The target, an anti-anti-sigma regulatory factor from Pseudonocardiaceae, had this sequence: MSTTTSIVGLGDVLLVTIQGELSDDDALRLQEELTTRVADTGARGVLIDISGLEIVDSFLARTLHDIAGASALLAARTVVVGMRPEVAITLVELGLTLPGLETALTVSCGLSLLNGTGSR

The starting design, a 71-residue minibinder, had this sequence: SEEELSEEEKRAKTIVEFITAAIEQWKEGRGSISKEEFVKRLKKIIKKLGPDVAKFFNPEEKELLKEILSQ

The two are predicted to dock like this:
């Protein structure tokens, strides 16, 4: 069982990619590393690409919520992108709608959301 | 002109957003779910939704649902 996460800069936005399943330790490390990168770079937004995830549960939902909360304390918005159809359906079935998080279909759409004062 | 939504209304709108996004992504060929499984699971979700959630679908979204559920 392996987990792959990465954080890449896209200008003043950070792109986080999550593949595989997150353990408790992996989630804590990701949150700490991401928070440090937001603080160090002054990123105004975080895009979390979950297109590599086929299975979703309450732990993932909580991890995303905690990341968004931590990032918001540093004045960064968080957008979840790339949610597969089966993932979105599973979140609804489990009642895990990611309250407080913004979503977009793709990285490109997520970037547009973060850049616009208007919704485009 | 109520700009503030209750927590329940916010949740309902998010459910609508996720359902709509799932349909759009599936129509674009994203994901590994079969048409039969997708429609079956979507029908179960819609059956469980109350009218309080259903009212948050706009007309375009309702047409998308009708198209999918008529399969």
């Amino acid at each position: 069982m392996s987990t792959t996460t990465s954080i890449v800069g896209l200008g003043d936005v950070l792109l986080v990619t999550i593949q595989g399943e997150l353990s408790d330790d992996d989630a804590l490390r990701l949150q700490e590393e991401l928070t440090t990168r937001v603080a160090d770079t002054g990123a105004r937004g975080v895009l979390i690409d979950i297109s590599g995830l086929e299975i979703v549960d309450s732990f993932l939902a909580r991890t995303l919520h905690d990341i968004a909360g931590a990032s918001a304390l540093l004045a960064a918005r968080t957008v979840v992108v790339g949610m597969r159809p089966e993932v979105a359906i599973t979140l609804v079935e489990l009642g895990l709608t990611l309250p407080g998080l913004e979503t977009a279909l793709t990285v490109s759409c997520g970037l547009s959301l973060l850049n616009g004062t208007g919704s485009r | 002109s109520e700009e503030e939504l209750s927590e329940e209304e916010k949740r309902a709108k998010t459910i609508v957003e996720f359902i709509t996004a799932a349909i759009e992504q599936w129509k674009e060929g994203r994901g590994s779910i079969s048409k039969e499984e997708f429609v079956k699971r979507l029908k179960k979700i819609i059956k469980k939704l109350g009218p309080d959630v259903a009212k948050f679908f706009n007309p375009e979204e309702k047409e998308l649902l009708k198209e999918i559920l008529s399969q």

The site combined a nonpolar surface (Met83, Pro85, Ile89, Leu91, Val92, Leu105) with acidic Glu86 and Glu93 and several threonines. The binder covered it with its first two helices and their connecting loop. Throughout, residues numbered above 71 are the target's and the rest are the binder's. All structures and effects were computed, and none was measured experimentally. Each trial was made from, and compared with, the best design so far, termed the template.

Trial 1 changed Phe18 to Ile and Gly31 to Lys. Phe18 lay against Met83, Leu91, Val92, Thr97 and Thr103, while Gly31 only grazed Arg84, Pro85 and Glu86. The mutations were predicted to destabilize the complex greatly. No reliable binding mode emerged, possibly because Ile could not fill the space of the aromatic ring.

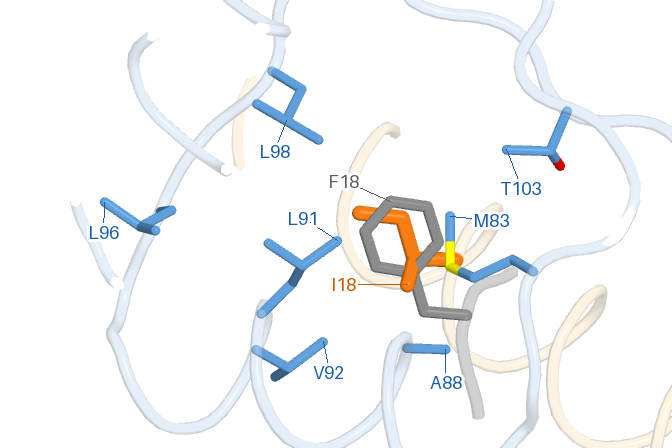
Phe18 to Ile near Met83, Leu91 and Val92, with the old side chain gray, the new one orange and target residues blue. In every panel, a dashed line is a polar contact in that particular model; the text goes by what most predictions agree on, which may be fewer bonds.

Trial 2 changed Glu17 to Leu, Phe38 to Tyr and Leu42 to His. Phe38 rested on Ile89, which Leu42 brushed, and Glu17 just reached Thr103. A far weaker binder was expected. The variant could not be placed with confidence; added polarity around Ile89 was one plausible cause.

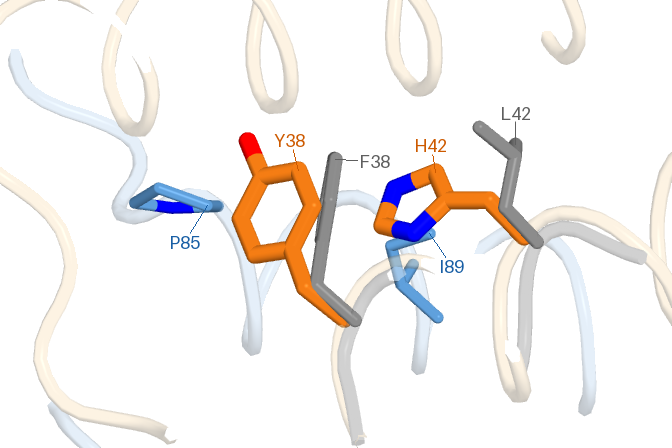
Phe38 to Tyr and Leu42 to His near Pro85 and Ile89, with the variant overlaid on the template's pose.

In trial 3, Gln25 to Val replaced a residue lying on Pro85 and Leu105, and Gly31 to Lys again altered the loop at the site's edge. Strong destabilization of the complex was predicted. With no dependable structure, the cause remained unresolved between the shorter Val and the loss of a flexible glycine.

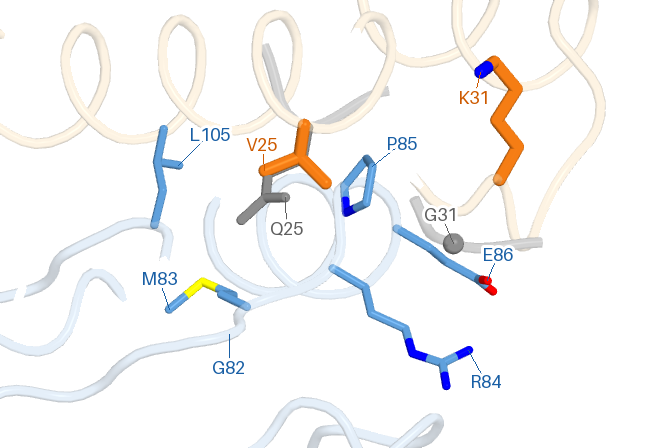
Gln25 to Val and Gly31 to Lys near Pro85, Glu86 and Leu105.

Trial 4 changed Thr14 to Gln and Lys44 to Arg. Thr14 touched Thr97, whereas Lys44 had no lasting target contact. This variant was expected to be a much stronger binder and became the template. Gln14 lay against Leu98 and hydrogen-bonded to the backbone of Leu98 and Leu101. Arg11 also bonded to the Gly95 backbone and met Thr97, which Ile15 left. Since Arg44 remained unengaged, the longer reach of the Gln amide was the likelier explanation.

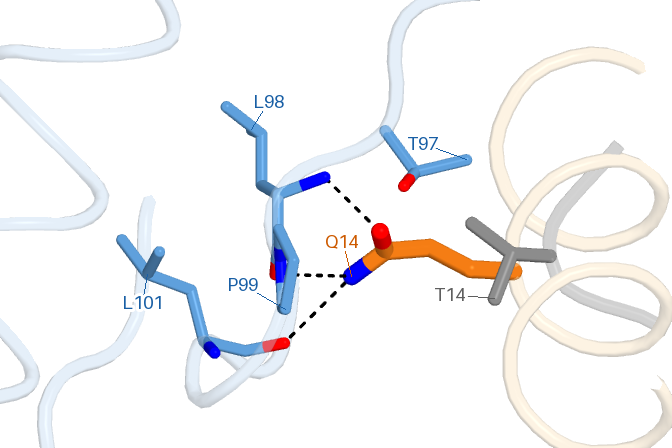
Thr14 to Gln beside Thr97, Leu98 and Leu101.

Trial 5 combined Phe18 to Tyr, Ser32 to Asn and Arg41 to Ser. Phe18 occupied the nonpolar patch, Ser32 hydrogen-bonded to Glu86, and Arg41 touched Ile89, bonded to Thr90 and formed a salt bridge with Glu93. The set was predicted to destabilize the complex severely. Tyr18 gained a bond to the Leu98 backbone, but Asn32 held Glu86 only through its own backbone, Ser41 kept only Ile89, and Arg11 released Gly95. The lost polar interactions probably outweighed the new one.

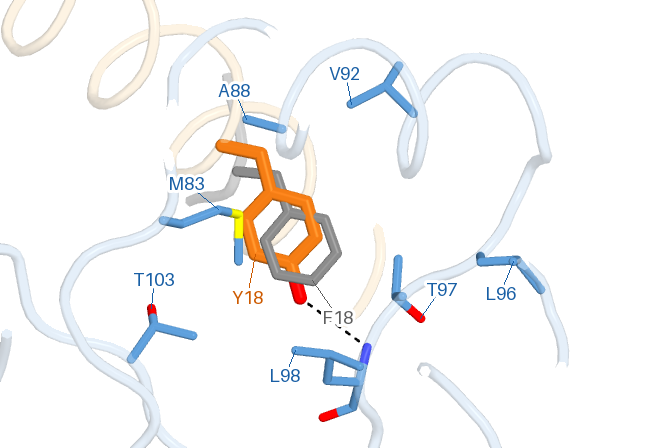
Phe18 to Tyr among Met83, Val92 and Leu98.

Trial 6 paired Phe18 to Tyr, in the same patch, with Arg11 to Met, at a residue that contacted Gly95 and Thr97. The result was expected to be a much weaker binder. Met11 retained Thr97 but could not bond to Gly95, while Tyr18 again bonded to Leu98 and lost Thr97 and Thr103. Both Tyr variants thus suggested that a hydroxyl fitted poorly here, although neither isolated it.

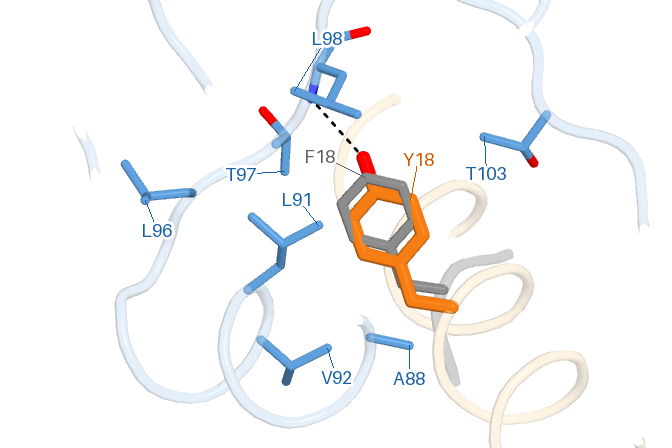
Phe18 to Tyr among Leu91, Val92 and Leu98.

Trial 7 changed Gln14 to Thr, Ile23 to Ala and Ser32 to Gly. Gln14 bonded to Leu98 and Leu101 and Ser32 to Glu86, while Ile23 had no regular partner on the target. The mutations were predicted to destabilize the complex. Thr14 returned to Thr97 without the backbone bonds, consistent with a need for the Gln amide, though Gly32 also gave up a side-chain bond to Glu86.

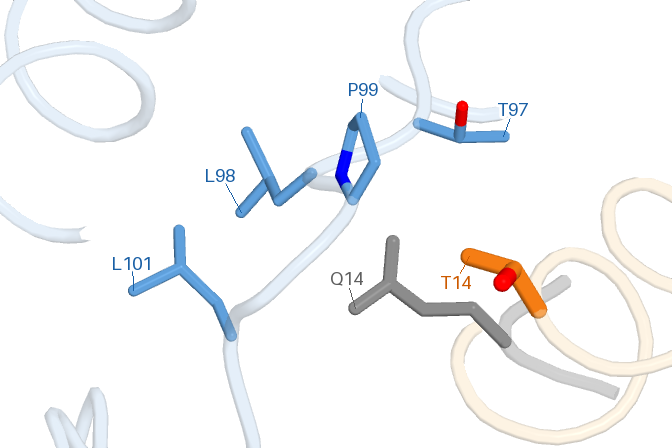
Gln14 to Thr beside Thr97, Leu98 and Leu101.

Trial 8 introduced Gln14 to Asp, facing the Leu98 and Leu101 backbone, and Leu42 to Glu, at the fringe of Ile89. The expectation was a far weaker binder. No trustworthy pose was obtained. Asp is shorter than Gln and lacks its amide donor, and Glu may have brought charge into nonpolar surroundings.

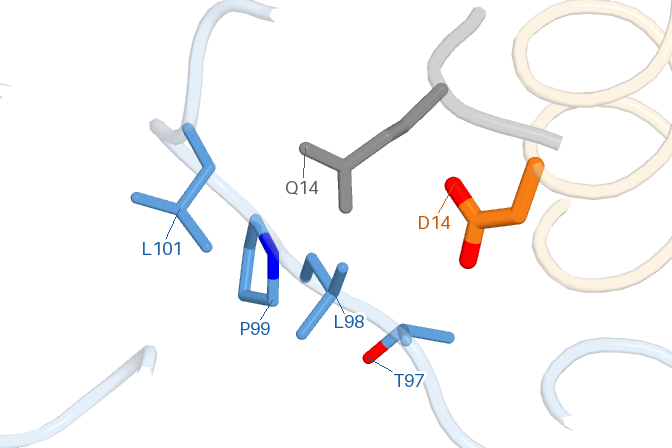
Gln14 to Asp beside Leu98, Pro99 and Leu101.

Trial 9 changed Arg11 to Lys, Ala21 to Ile and Glu24 to Ile. Arg11 contacted Gly95 and Thr97, and Glu24 rested on Leu105, which Ala21 scarcely reached. These mutations were predicted to stabilize the complex, and all were carried forward. Ile21 spanned Met83, Thr103 and Leu105, Ile24 stayed on Leu105, and Gln25 gained a bond to the Met83 backbone. Fuller nonpolar packing apparently outweighed the Gly95 bond that Lys11 lacked.

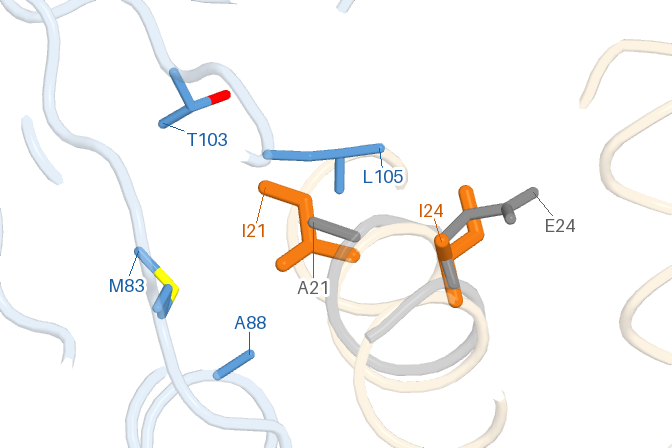
Ala21 to Ile and Glu24 to Ile near Met83, Thr103 and Leu105.

Trial 10 made Lys11 to Arg, next to Thr97, and Lys62 to Leu, off the interface in the fourth helix. Predicted stability was essentially unchanged, and the template was kept. Arg11 recovered the Gly95 bond, which suggested that this bond mattered little and that the previous gain came from one or both isoleucines.

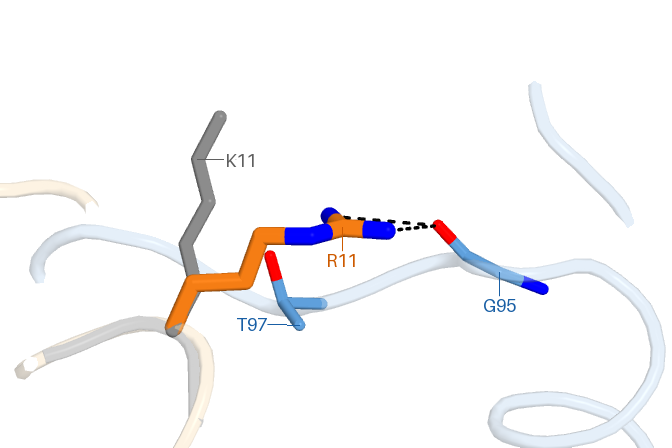
Lys11 to Arg beside Gly95 and Thr97.

Trial 11 changed Ala22 to Leu, Ile33 to Asn and Ile45 to Val. Ala22 touched Pro85, Ile33 lay on Pro85 and Glu86, and Ile45 covered Ile89, Val92 and Glu93. The variant was expected to be a much weaker binder. Although Leu22 reached Ile89, Asn33 disengaged, Val45 kept only Val92, and Ile21 and Trp26 lost packing. Either the missing nonpolar surface or crowding by Leu22 could have been responsible.

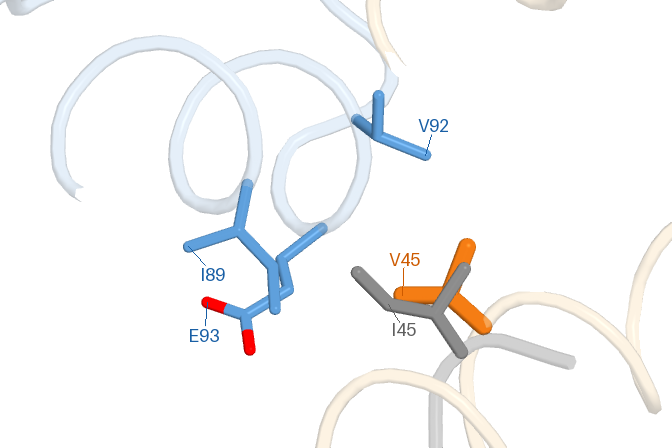
Ile45 to Val beside Ile89, Val92 and Glu93.

Trial 12 comprised Glu17 to Ala, Ala22 to Glu and Trp26 to Ser. In the template, Glu17 bonded to Thr103 and formed a salt bridge with Arg120, while the other two bordered Pro85. A large destabilization of the complex was predicted. The binder's position became uncertain, perhaps because Pro85 now faced a charge, had lost its aromatic cover, or both; the loss of the Glu17 side chain may also have contributed.

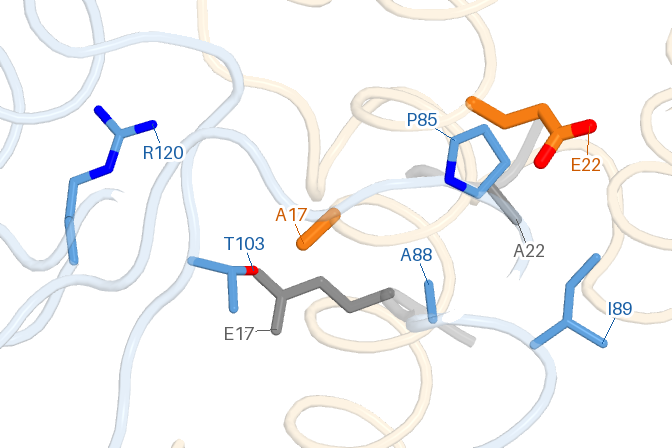
Ala22 to Glu and Glu17 to Ala with Pro85, Ile89, Thr103 and Arg120.

Trial 13 changed Ile21 to Arg, over Met83, Thr103 and Leu105, and Leu42 to Met, against Ile89. A weaker binder was expected. Met42 preserved its contact, and Arg21 hydrogen-bonded to Thr103 and reached Ala104 but left Met83. Ile24, Trp26 and Ile33 also lost packing, so the new bonds seemingly did not repay the looser nonpolar fit.

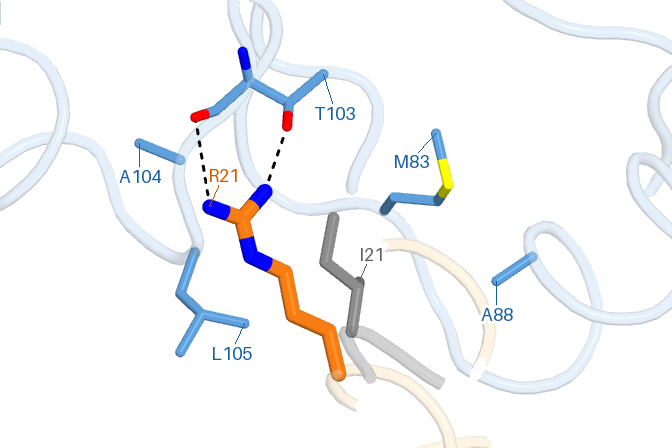
Ile21 to Arg near Met83, Thr103, Ala104 and Leu105.

Trial 14 combined Ile21 to Ser, Gly31 to Leu and Ile33 to Tyr. Ile21 covered Met83, Thr103 and Leu105, and Ile33 lay on Pro85 and Glu86, which Gly31 skimmed. The combination was predicted to destabilize the complex. Ser21 made only marginal contact, again pointing to a need for nonpolar bulk. Leu31 met Pro85, but Tyr33 and Trp26 did not, and Ser32 lost its backbone bond to Glu86.

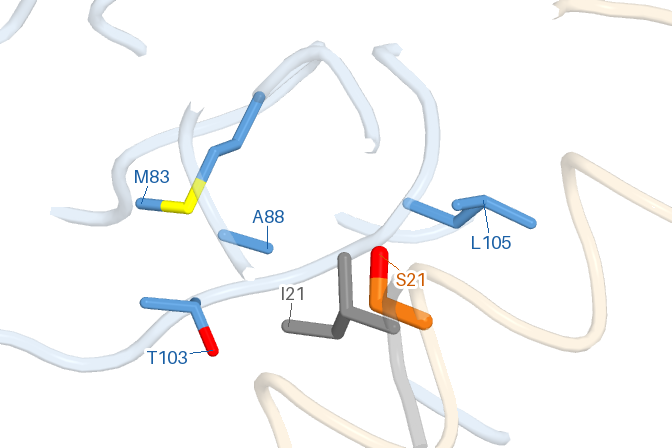
Ile21 to Ser near Met83, Thr103 and Leu105.

Trial 15 changed Gln14 to Ala, Ile21 to Met and Gln25 to Tyr. Gln14 bonded to the backbone at Leu98 and Leu101, Gln25 did so at Met83 and Leu105, and Ile21 packed between them. This design was expected to be a far weaker binder. Ala14 merely grazed Thr97, Met21 lost Leu105, and Tyr25 bonded to the Ala104 backbone instead. Removing both amides was probably the main cost.

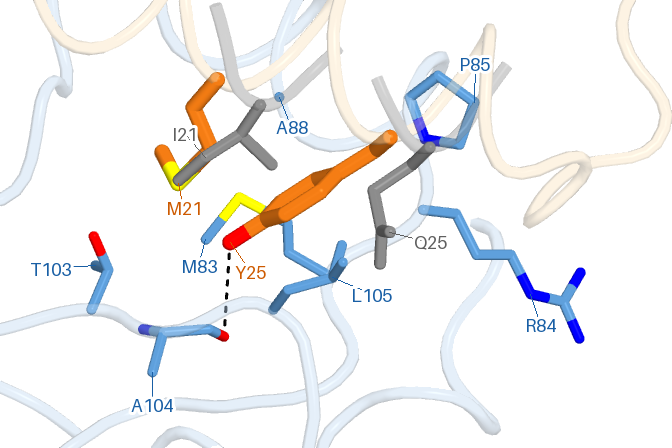
Gln25 to Tyr and Ile21 to Met near Met83, Pro85, Ala104 and Leu105.

Trial 16 made Gln25 to Tyr, Leu42 to Lys and Ile45 to Met. Gln25 engaged Met83, Pro85 and Leu105, Leu42 touched Ile89, and Ile45 covered Ile89, Val92 and Glu93. The mutations were predicted to destabilize the complex sharply. Tyr25 bonded to Leu105 but not Met83, Lys42 left the target, and Met45 lost Glu93. A new salt bridge from Arg44 to Glu93 apparently could not offset these losses.

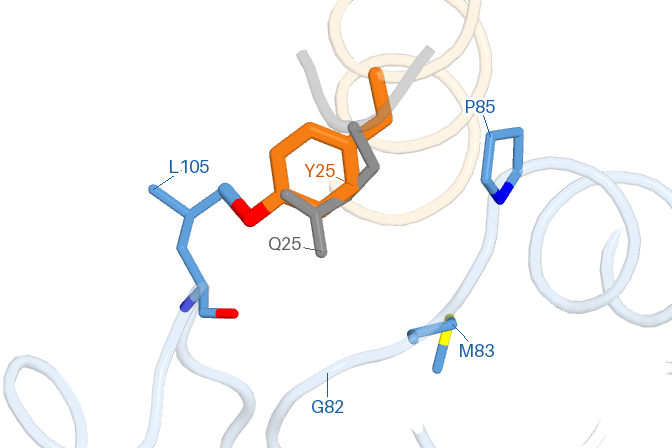
Gln25 to Tyr near Met83, Pro85 and Leu105.

Trial 17 changed Trp26 to Met, on Pro85, and Ser32 to Lys, at a residue bonded to Glu86. The variant was expected to bind about as strongly as the template and was not adopted. Met26 still covered Pro85, and Lys32 touched Arg84 while keeping the backbone bond to Glu86, which may explain why the Ser hydroxyl seemed dispensable.

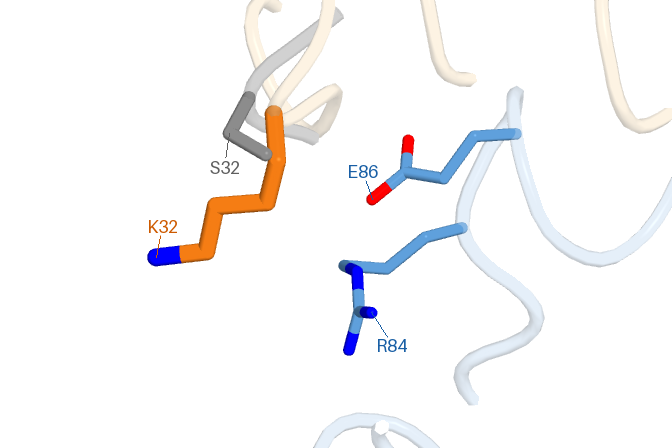
Ser32 to Lys beside Arg84 and Glu86.

The best design came from trial 9 and was expected to be a much stronger binder than the starting design. It carried Arg11 to Lys, Thr14 to Gln, Ala21 to Ile, Glu24 to Ile and Lys44 to Arg, and its interface was modelled with confidence.

Its sequence was: SEEELSEEEKKAKQIVEFITIAIIQWKEGRGSISKEEFVKRLKRIIKKLGPDVAKFFNPEEKELLKEILSQ

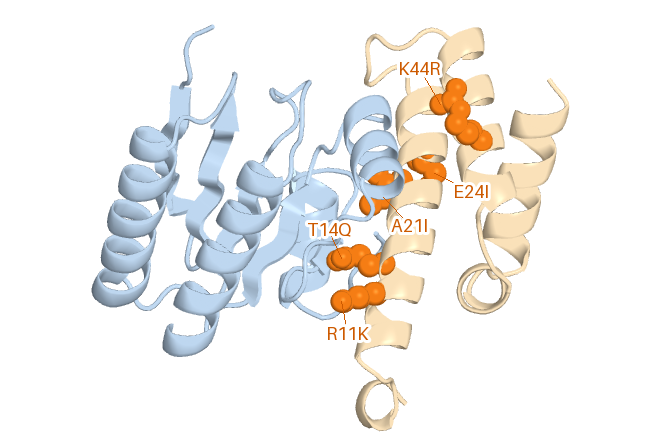
The final complex, with the target pale blue, the binder pale orange and side chains that differ from the start as orange spheres.

Overall, the predictions favored a first helix with a nonpolar center flanked by amides that reached the target's backbone: Phe18 on Met83, Leu91 and Val92, Ile21 and Ile24 on Leu105, and Gln at positions 14 and 25. They also favored retaining nonpolar cover over Pro85 and Ile89 from Ala22, Ile33, Phe38, Leu42 and Ile45, along with the salt bridges from Glu17 to Arg120 and Arg41 to Glu93. Position 11 tolerated Lys or Arg, position 26 Trp or Met, and position 32 Ser or Lys. Because mutations were made in groups, individual preferences remained inferences, but the predictions argued against short residues at 14, Ile or Tyr at 18, polar residues at 21, Val or Tyr at 25, and new polar or charged groups in the packing around Pro85 and Ile89.